# Reading a minibinder interface on a Dyella DUF2383 protein

The binder covers a largely helical surface of its target, a DUF2383 domain-containing protein from Dyella. Hydrophobic patches lie among charged side chains, with loops and the C-terminal tail at the margins. The binder is a 67-residue minibinder with three helices.

Target sequence: MSRVPHYNALIRRGIDDRDLYRRALADVREPGLQALLAENLQTLDALIGDLQAQVHASGRTPARHGTLTGAIRSALAAMVTGLASNRDSAWVHYLARNECALLNSFEQQMAQASGESARVLRVQLSRLYGIHKDMHCLAGTNHG

Starting binder: MSLISKFFKDDLKDLLKAVKEADEVVEKNKKTPLGNLTLYEQYLIRRKEYDKKFPSHEEFYKAFKDR

This is the structural model for those sequences.
């Protein structure tokens, strides 16, 4: 079994999430919300860059684009939230729900990782835990 | 069914749930001081409370996941 995590798969999922934040940032109107989403977007950029650097250092070509399904998701989210009575709140709730799926993907890879790979993924998990807390504090929802 | 078709249905369902949740929170907040605040101001209040209750972000996630 390979000890190297599927970094490119995680990179593409991270890019999908960052692109979703970019779409939300273009649509939301509250200045404080814009600032917080921009901070989370920057954190996702750092996460993506760190994983890309790992792939590059291993002699492989890092993923540079998200997935087709991620692009469709972003377009669909923009249309559906545009129908909401409060667009800003709808975006926040959707982003909050989406963070759990990404976090689970990183935890699954972390569980199979060792040595340096585990250290790298732990840094990214710490970032994702922070984004998750931000988004659920924004949404005001508990899971359930 | 194709992967894209299945994914589209699941994402639409999830988006519609998010819209419903947003509306429910807005209605609930109208009965509290939060209803007069922006989303960011609400975030600051909740963040202060949750930072006291959950010293680390990892602890918050695990408690949230278990509920």
């Amino acid at each position: 079994m390979s000890r190297v995590p599927h970094y490119n798969a995680l990179i593409r999922r991270g890019i999908d999430d960052r692109d979703l934040y970019r779409r939300a940032l273009a649509d939301v109107r509250e200045p404080g919300l814009q600032a917080l989403l921009a901070e989370n977007l920057q954190t996702l950029d750092a996460l993506i860059g760190d994983l890309q650097a790992q792939v590059h250092a291993s002699g492989r070509t890092p993923a540079r684009h998200g997935t087709l399904t991620g692009a469709i998701r972003s377009a669909l989210a923009a249309m559906v939230t545009g129908l909401a009575s409060n667009r800003d709140s709808a975006w926040v709730h959707y982003l909050a729900r989406n963070e759990c799926a990404l976090l689970n993907s990183f935890e699954q890879q972390m569980a199979q990782a060792s040595g340096e790979s585990a250290r790298v993924l732990r840094v990214q998990l710490s970032r994702l835990y922070g984004i998750h807390k931000d988004m659920h504090c924004l949404a005001g929802t508990n899971h359930g | 069914m194709s992967l894209i078709s299945k994914f589209f249905k699941d994402d639409l369902k999830d988006l519609l749930k998010a819209v419903k949740e947003a509306d429910e929170v807005v209605e609930k907040n109208k009965k509290t001081p939060l209803g007069n605040l922006t989303l960011y101001e609400q975030y600051l209040i909740r963040r202060k409370e949750y930072d006291k209750k959950f010293p680390s972000h990892e602890e918050f996630y695990k408690a949230f996941k278990d509920r």

Binder helix 1 lies across target Leu76, Val80, His93 and Tyr94. Helix 2 runs from target Glu30 to Asp134 and Cys137, and helix 3 covers target Leu103, Tyr129 and His132. All structures and binding outcomes here come from computation, and none has been measured. Each candidate makes replacements in the running best, initially the starting binder.

## Helices 2 and 3 and the target's C-terminal region

The first candidate is Leu39Tyr + Arg47Phe. Binder Leu39 rests against target Glu30, Asp88 and Ser89, while Arg47 forms a salt bridge with target Asp134. Following these replacements, the binder is predicted to hold the target less tightly, so neither is kept. Tyr39 adds a hydrogen bond to target Ser89, but Phe47 cannot form the bridge, and contacts disappear elsewhere. The bulkier Tyr39 may disturb the binder's seating, though the effects cannot be separated.

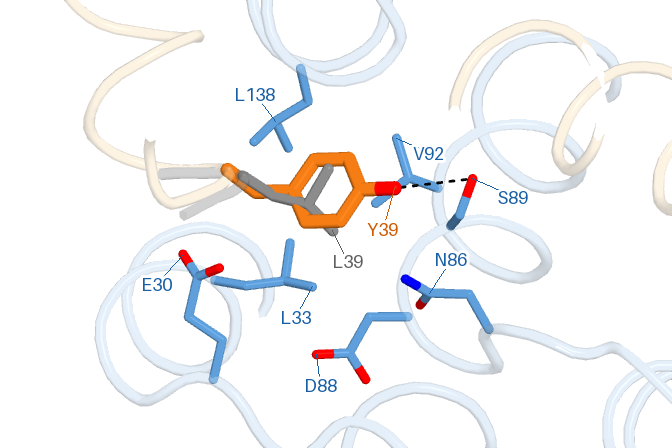
Leu39Tyr near target Glu30, Asp88 and Ser89, with the old side chain gray, the new one orange and target residues blue. The close-ups each come from a single predicted structure, whose polar contacts are dashed; only those that persist from model to model count as bonds in the text.

Next comes Phe54Tyr + Tyr61His. Binder Phe54 hydrogen-bonds through its backbone to target Lys133, and Tyr61 lies on target Leu103, Glu107, Tyr129 and His132. In this variant, modelled recognition of the target is intact, and the running best stands. The backbone bond survives, while His61 leaves target His132 and hydrogen-bonds to Glu107, perhaps offsetting its smaller ring.

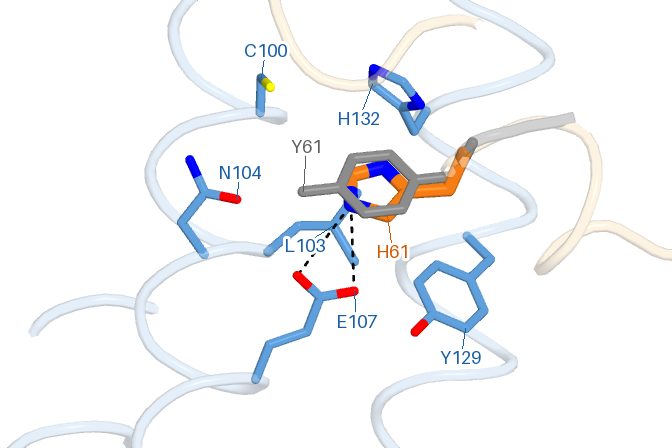
Tyr61His beside target Leu103, Glu107, Tyr129 and His132.

In Phe7Met + Phe64Glu, the first ring touches target Thr69, and the second spans target Cys100, His132, His136, Asn142 and His143. Carrying both replacements, the binder is expected to bind like the running best, which stays. Met7 still reaches target Thr69, whereas Glu64 retains only target His136. Apparently the broad packing of Phe64 matters less than its extent suggests.

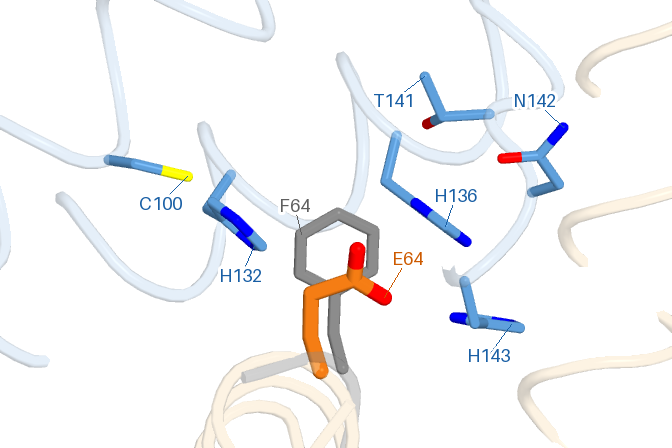
Phe64Glu among target Cys100, His132, His136 and His143.

Arg46Tyr + Tyr50Leu + Arg67Asp faces the target's tail. Binder Arg46 hydrogen-bonds to the backbone of target Cys137 and Leu138, Tyr50 bonds to target Asn142, and Arg67 grazes target His143. Where these replacements are made, computed affinity is preserved, and they are not carried forward. The hydrogen bonds go, leaving Tyr46 against target Gly140 and Leu50 against target Cys137. Such bonds may be worth little where water can substitute.

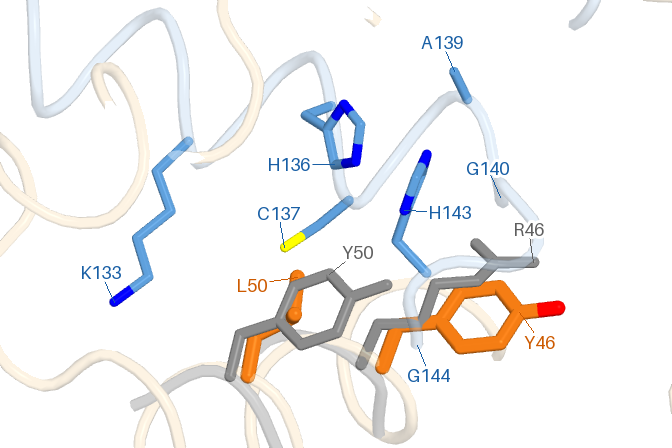
Arg46Tyr + Tyr50Leu around target Cys137 and Gly140.

## Helix 1 and its partners across the interface

Ile4Gln + Leu15Tyr + Tyr61Phe involves the outer helices. Binder Ile4 has no lasting contact, Leu15 sits on target Leu76, Ala77, Val80 and Tyr94, and Tyr61 covers the patch around target Tyr129. This variant probably binds worse, by prediction, and is dropped. Yet Tyr15 gains hydrogen bonds to target Tyr94 and the Arg73 backbone, Phe61 keeps its packing, and Gln4 stays clear. The contacts do not readily explain the loss; tyrosine may be too large or polar for position 15.

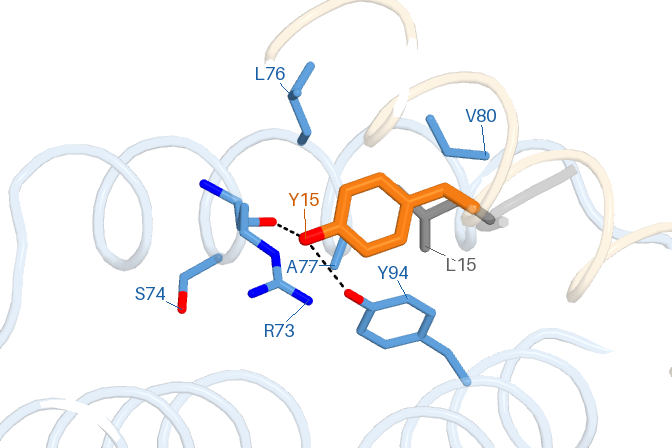
Leu15Tyr against target Arg73, Leu76, Val80 and Tyr94.

Farther along helix 1 is Ala22Leu + Val25Ser. Binder Ala22 nestles against target Ser89, Ala90 and His93, and Val25 meets the same histidine. If we introduce this pair, we see looser predicted binding, and the running best remains. Leu22 touches only target Ala90, Ser25 disengages, and binder Ala18, Val19 and Asp23 all lose contacts. I suspect leucine props the helix away from the surface, although losing the valine could also matter.

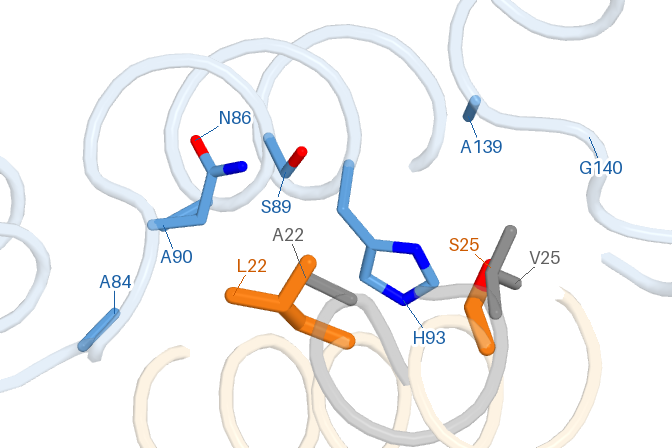
Ala22Leu + Val25Ser near target Ser89, Ala90 and His93.

On helix 2, Arg46Tyr + Asp51Ser replaces the arginine that bonds to the target backbone and the aspartate paired with target Lys133. Following this change, the binder is expected to bind as tightly as the running best, which it does not displace. Tyr46 lies on target Cys137 and Gly140, and Ser51 hydrogen-bonds to target Lys133. Binder Arg47 also loses its bridge to target Asp134, suggesting that these charge pairs are dispensable.

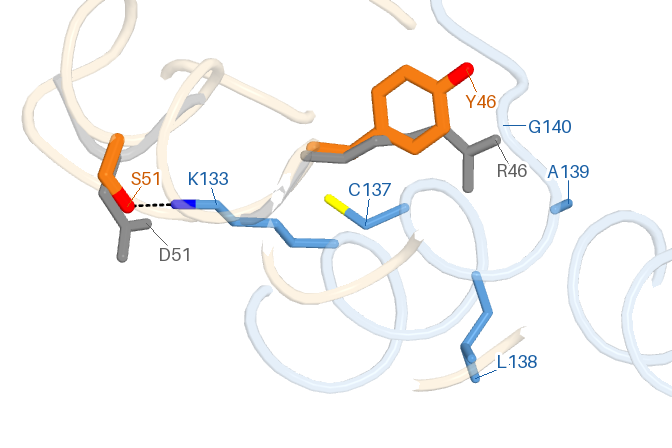
Arg46Tyr + Asp51Ser beside target Lys133, Cys137 and Gly140.

Leu15Val + Tyr61Leu shrinks the side chains covering the patches around target Val80 and Tyr129. In this variant, predicted recognition holds steady, and the running best is unchanged. Val15 no longer reaches target Leu76, and Leu61 keeps just target Tyr129 and His132. Both remain hydrophobic, and binder Leu16 now meets target Val80, which may compensate.

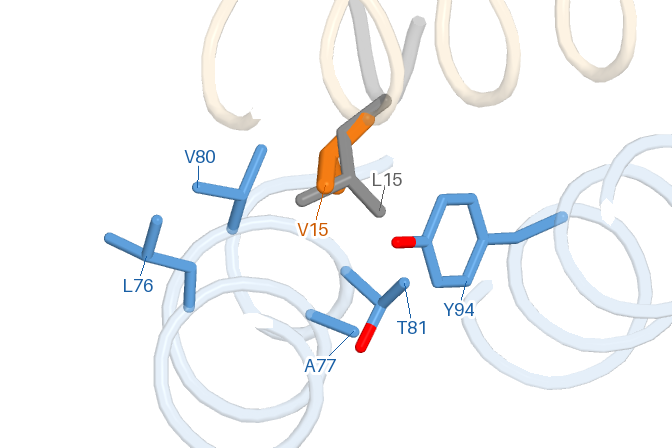
Leu15Val by target Leu76, Ala77, Val80 and Tyr94.

Now take Val19Lys + Glu21Ile + Phe60Val. Binder Val19 touches target Ala84, Glu21 pairs with target Arg97, and Phe60 lies across target His132, Lys133 and His136. Carrying these replacements, the binder is modelled to bind worse than the running best and is set aside. Lys19 adds contact with target Val80 and Leu83, Ile21 trades the salt bridge for target His93, and Val60 reaches only target Lys133. The missing ring and the missing charge pair are both plausible causes.

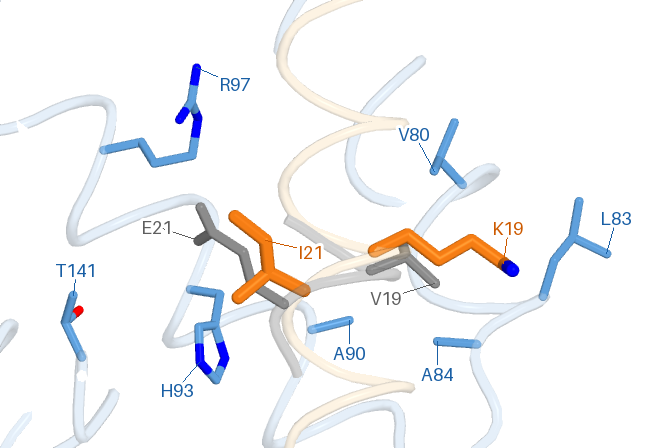
Val19Lys + Glu21Ile near target Val80, Ala84, His93 and Arg97.

Ala18Asn + Glu21Asp + Ala22Leu alters the alanines against target His93 and its neighbors, along with the glutamate bridging to target Arg97. Where these replacements are made, predicted affinity slips, so they are discarded. Asn18 and Leu22 both touch target Tyr94, but the binder shifts, and its positions 14 and 21 lose their bridges to target Arg97. This again suggests little room at the alanines, with the shorter acid perhaps adding to the cost.

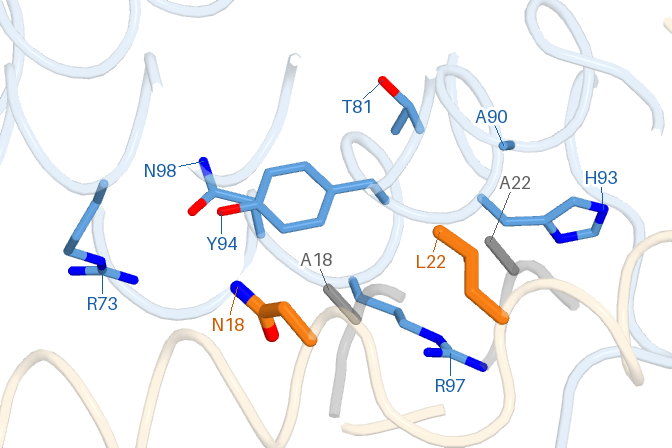
Ala18Asn + Ala22Leu near target Ala90, His93, Tyr94 and Arg97, with the old binder superposed on the new pose.

## Helix 3 and the surface around target Tyr129

Phe7Pro + Glu58Asp changes residues resting on target Thr69 and Tyr129, respectively. The variant probably binds about equally, as modelled, and is not adopted. Pro7 has no stable contact and Asp58 only brushes target Tyr129, so both original contacts seem peripheral.

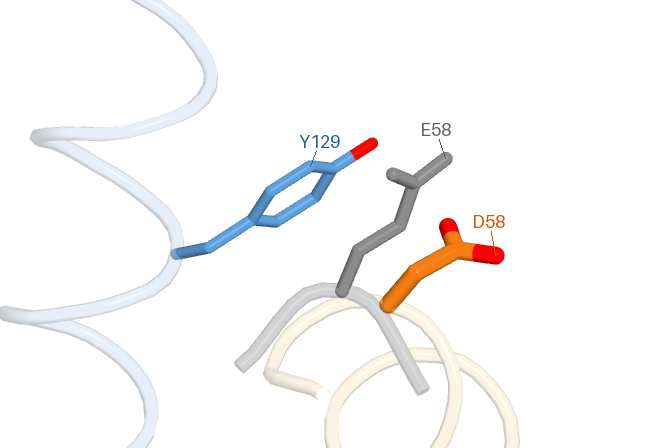
Glu58Asp next to target Tyr129.

In His57Asp + Tyr61Trp + Arg67Asp, binder His57 starts against target Tyr129, Gly130 and Lys133, Tyr61 occupies the adjoining patch, and Arg67 skims target His143. If we introduce all three, we see tighter predicted binding, and this becomes the running best. Asp57 forms a salt bridge with target Lys133. Trp61 extends the packing to target Cys100 and Asn104 and hydrogen-bonds to Glu107, while Asp67 bonds to target His143. An indole, broad and able to donate a hydrogen bond, seems well suited to this mixed surface, but no replacement can claim the gain alone.

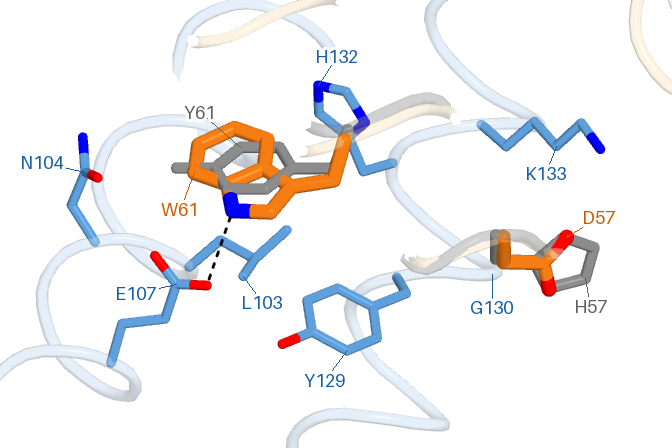
His57Asp + Tyr61Trp among target Asn104, Glu107, Tyr129 and Lys133.

Thr38Arg + Asp57Ile + Trp61Asn replaces a loop threonine touching target Glu30, together with the new bridging aspartate and the indole. Following these replacements, the binder is computed to bind less tightly, so Asp57 and Trp61 stay. Arg38 still meets target Glu30, but Ile57 forfeits the salt bridge, and Asn61 keeps only target Tyr129 and a hydrogen bond to His132. The reduced grip of helix 3 is the likely explanation.

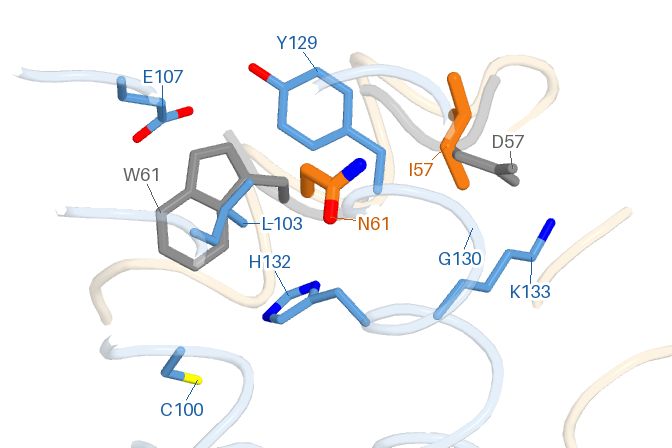
Asp57Ile + Trp61Asn near target Leu103, Tyr129, His132 and Lys133.

## The target's tail and the helical faces

Phe7Pro + Arg46Lys + Arg47Tyr removes the ring on target Thr69 and the arginines that engage the target's Cys137 and Leu138 backbone and Asp134. In this variant, recognition is predicted to be intact, and the running best stands. Lys46 hydrogen-bonds to target Asn142, while Tyr47 lies on target Lys133 and Cys137 without a salt bridge. An aromatic residue thus seems acceptable at 47, which points toward Leu39Tyr as the first candidate's liability.

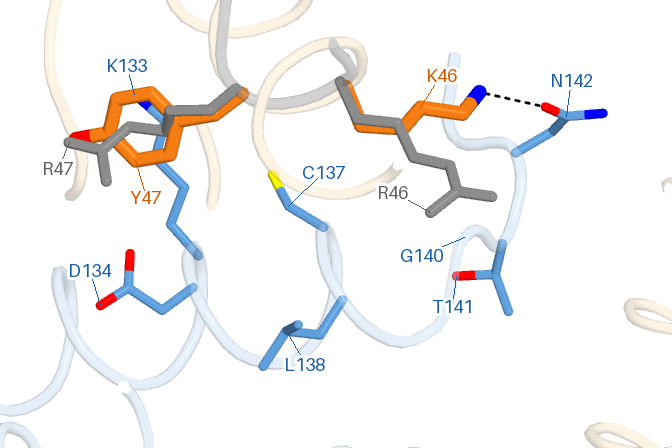
Arg46Lys + Arg47Tyr by target Lys133, Asp134, Cys137 and Asn142.

Ala63Lys + Asp67Asn centers on target His143, which binder Ala63 scarcely reaches and Asp67 hydrogen-bonds to. Carrying this pair, the binder is expected to bind like the running best, so the pair is left behind. The pose changes, with Lys63 bridging to target Glu107 and Asn67 bonding to the backbone of target Met110 and Ala113. These contacts may balance those lost, including the bridge from binder Asp51 to target Lys133.

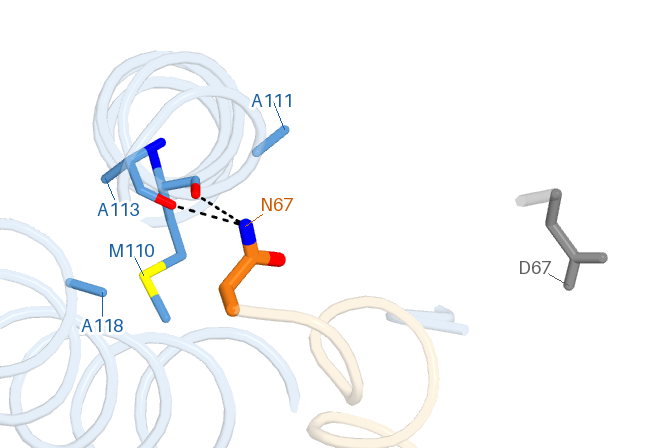
Asp67Asn near target Met110 and Ala113, with the old binder superposed on the new pose.

In Ala18Ser + Val25Thr + Tyr43Lys, the first two residues touch target His93, while Tyr43 lies on target Leu36, Cys137 and Leu138 and hydrogen-bonds to Asp134. Where these replacements are made, modelled affinity is preserved, and the running best remains. Ser18 and Thr25 add hydrogen bonds to target Arg97 and His93, respectively. Lys43 keeps the tyrosine's packing partners and bridges to target Asp134. Modest size changes on helix 1 and lysine's long aliphatic stem probably preserve the fit.

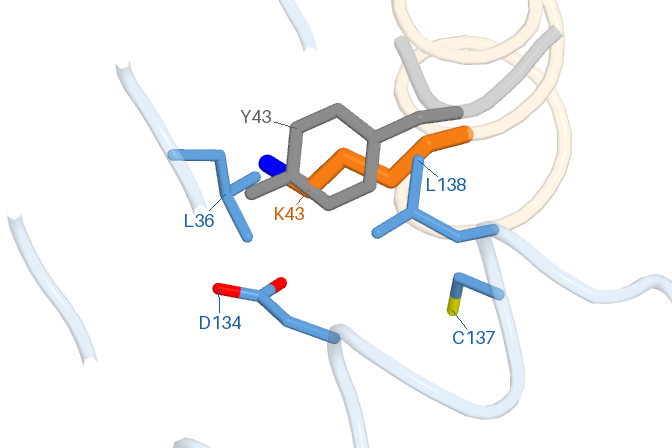
Tyr43Lys against target Leu36, Asp134, Cys137 and Leu138.

Leu15Ile + Asp67Trp changes the leucine on target Leu76, Ala77, Val80 and Tyr94 and the aspartate bonded to target His143. This variant probably binds better, by prediction, and becomes the running best. Ile15 keeps the same partners, Trp67 rests on target His143 without the hydrogen bond, and binder Asp23 and Val26 now engage target Asn86. A subtle reseating of helix 1 or aromatic packing at the tail could be responsible.

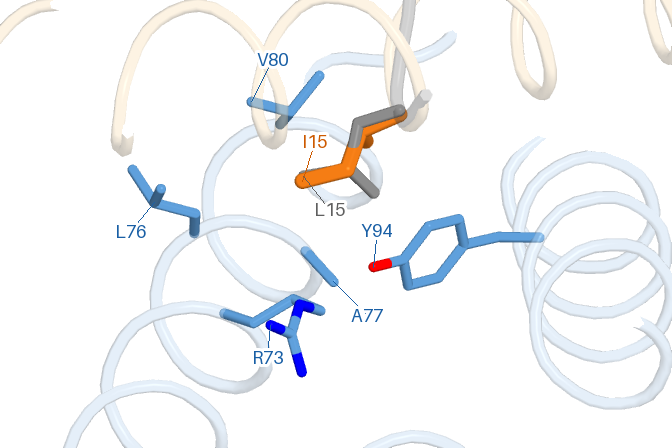
Leu15Ile against target Leu76, Ala77, Val80 and Tyr94.

## The whole interface

The best design overall carries Leu15Ile + His57Asp + Tyr61Trp + Arg67Trp and is predicted to bind far better than the starting binder, with a confidently modelled interface.

Final binder: MSLISKFFKDDLKDILKAVKEADEVVEKNKKTPLGNLTLYEQYLIRRKEYDKKFPSDEEFWKAFKDW

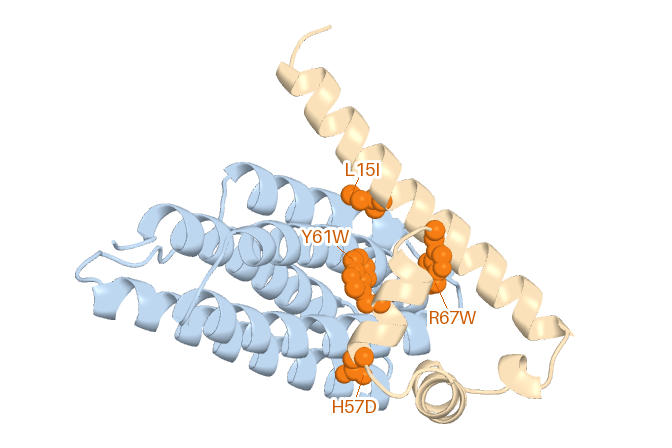
The final complex, with the target pale blue, the binder pale orange and side chains that differ from the start as orange spheres.

The predictions favor a binder seated closely through helices 1 and 3, although every preference is inferred from replacements made in combination. On helix 1, they favor an aliphatic side chain at 15 over target Val80 and Tyr94, small residues at 18 and 22 against target His93, and glutamate at 21 to reach target Arg97. On helix 3 and beyond, they favor aspartate at 57 for target Lys133, phenylalanine at 60 over target His132 and His136, tryptophan at 61 between target Leu103, Glu107 and Tyr129, and tryptophan at 67 beside target His143.

Binder positions 7, 58 and 64, and much of helix 2, appear permissive. The replacements to avoid, on these predictions, are tyrosine at 15 or 39, leucine at 22, and combinations that strip away the acid at 21, the ring at 60, or the aspartate and indole at 57 and 61.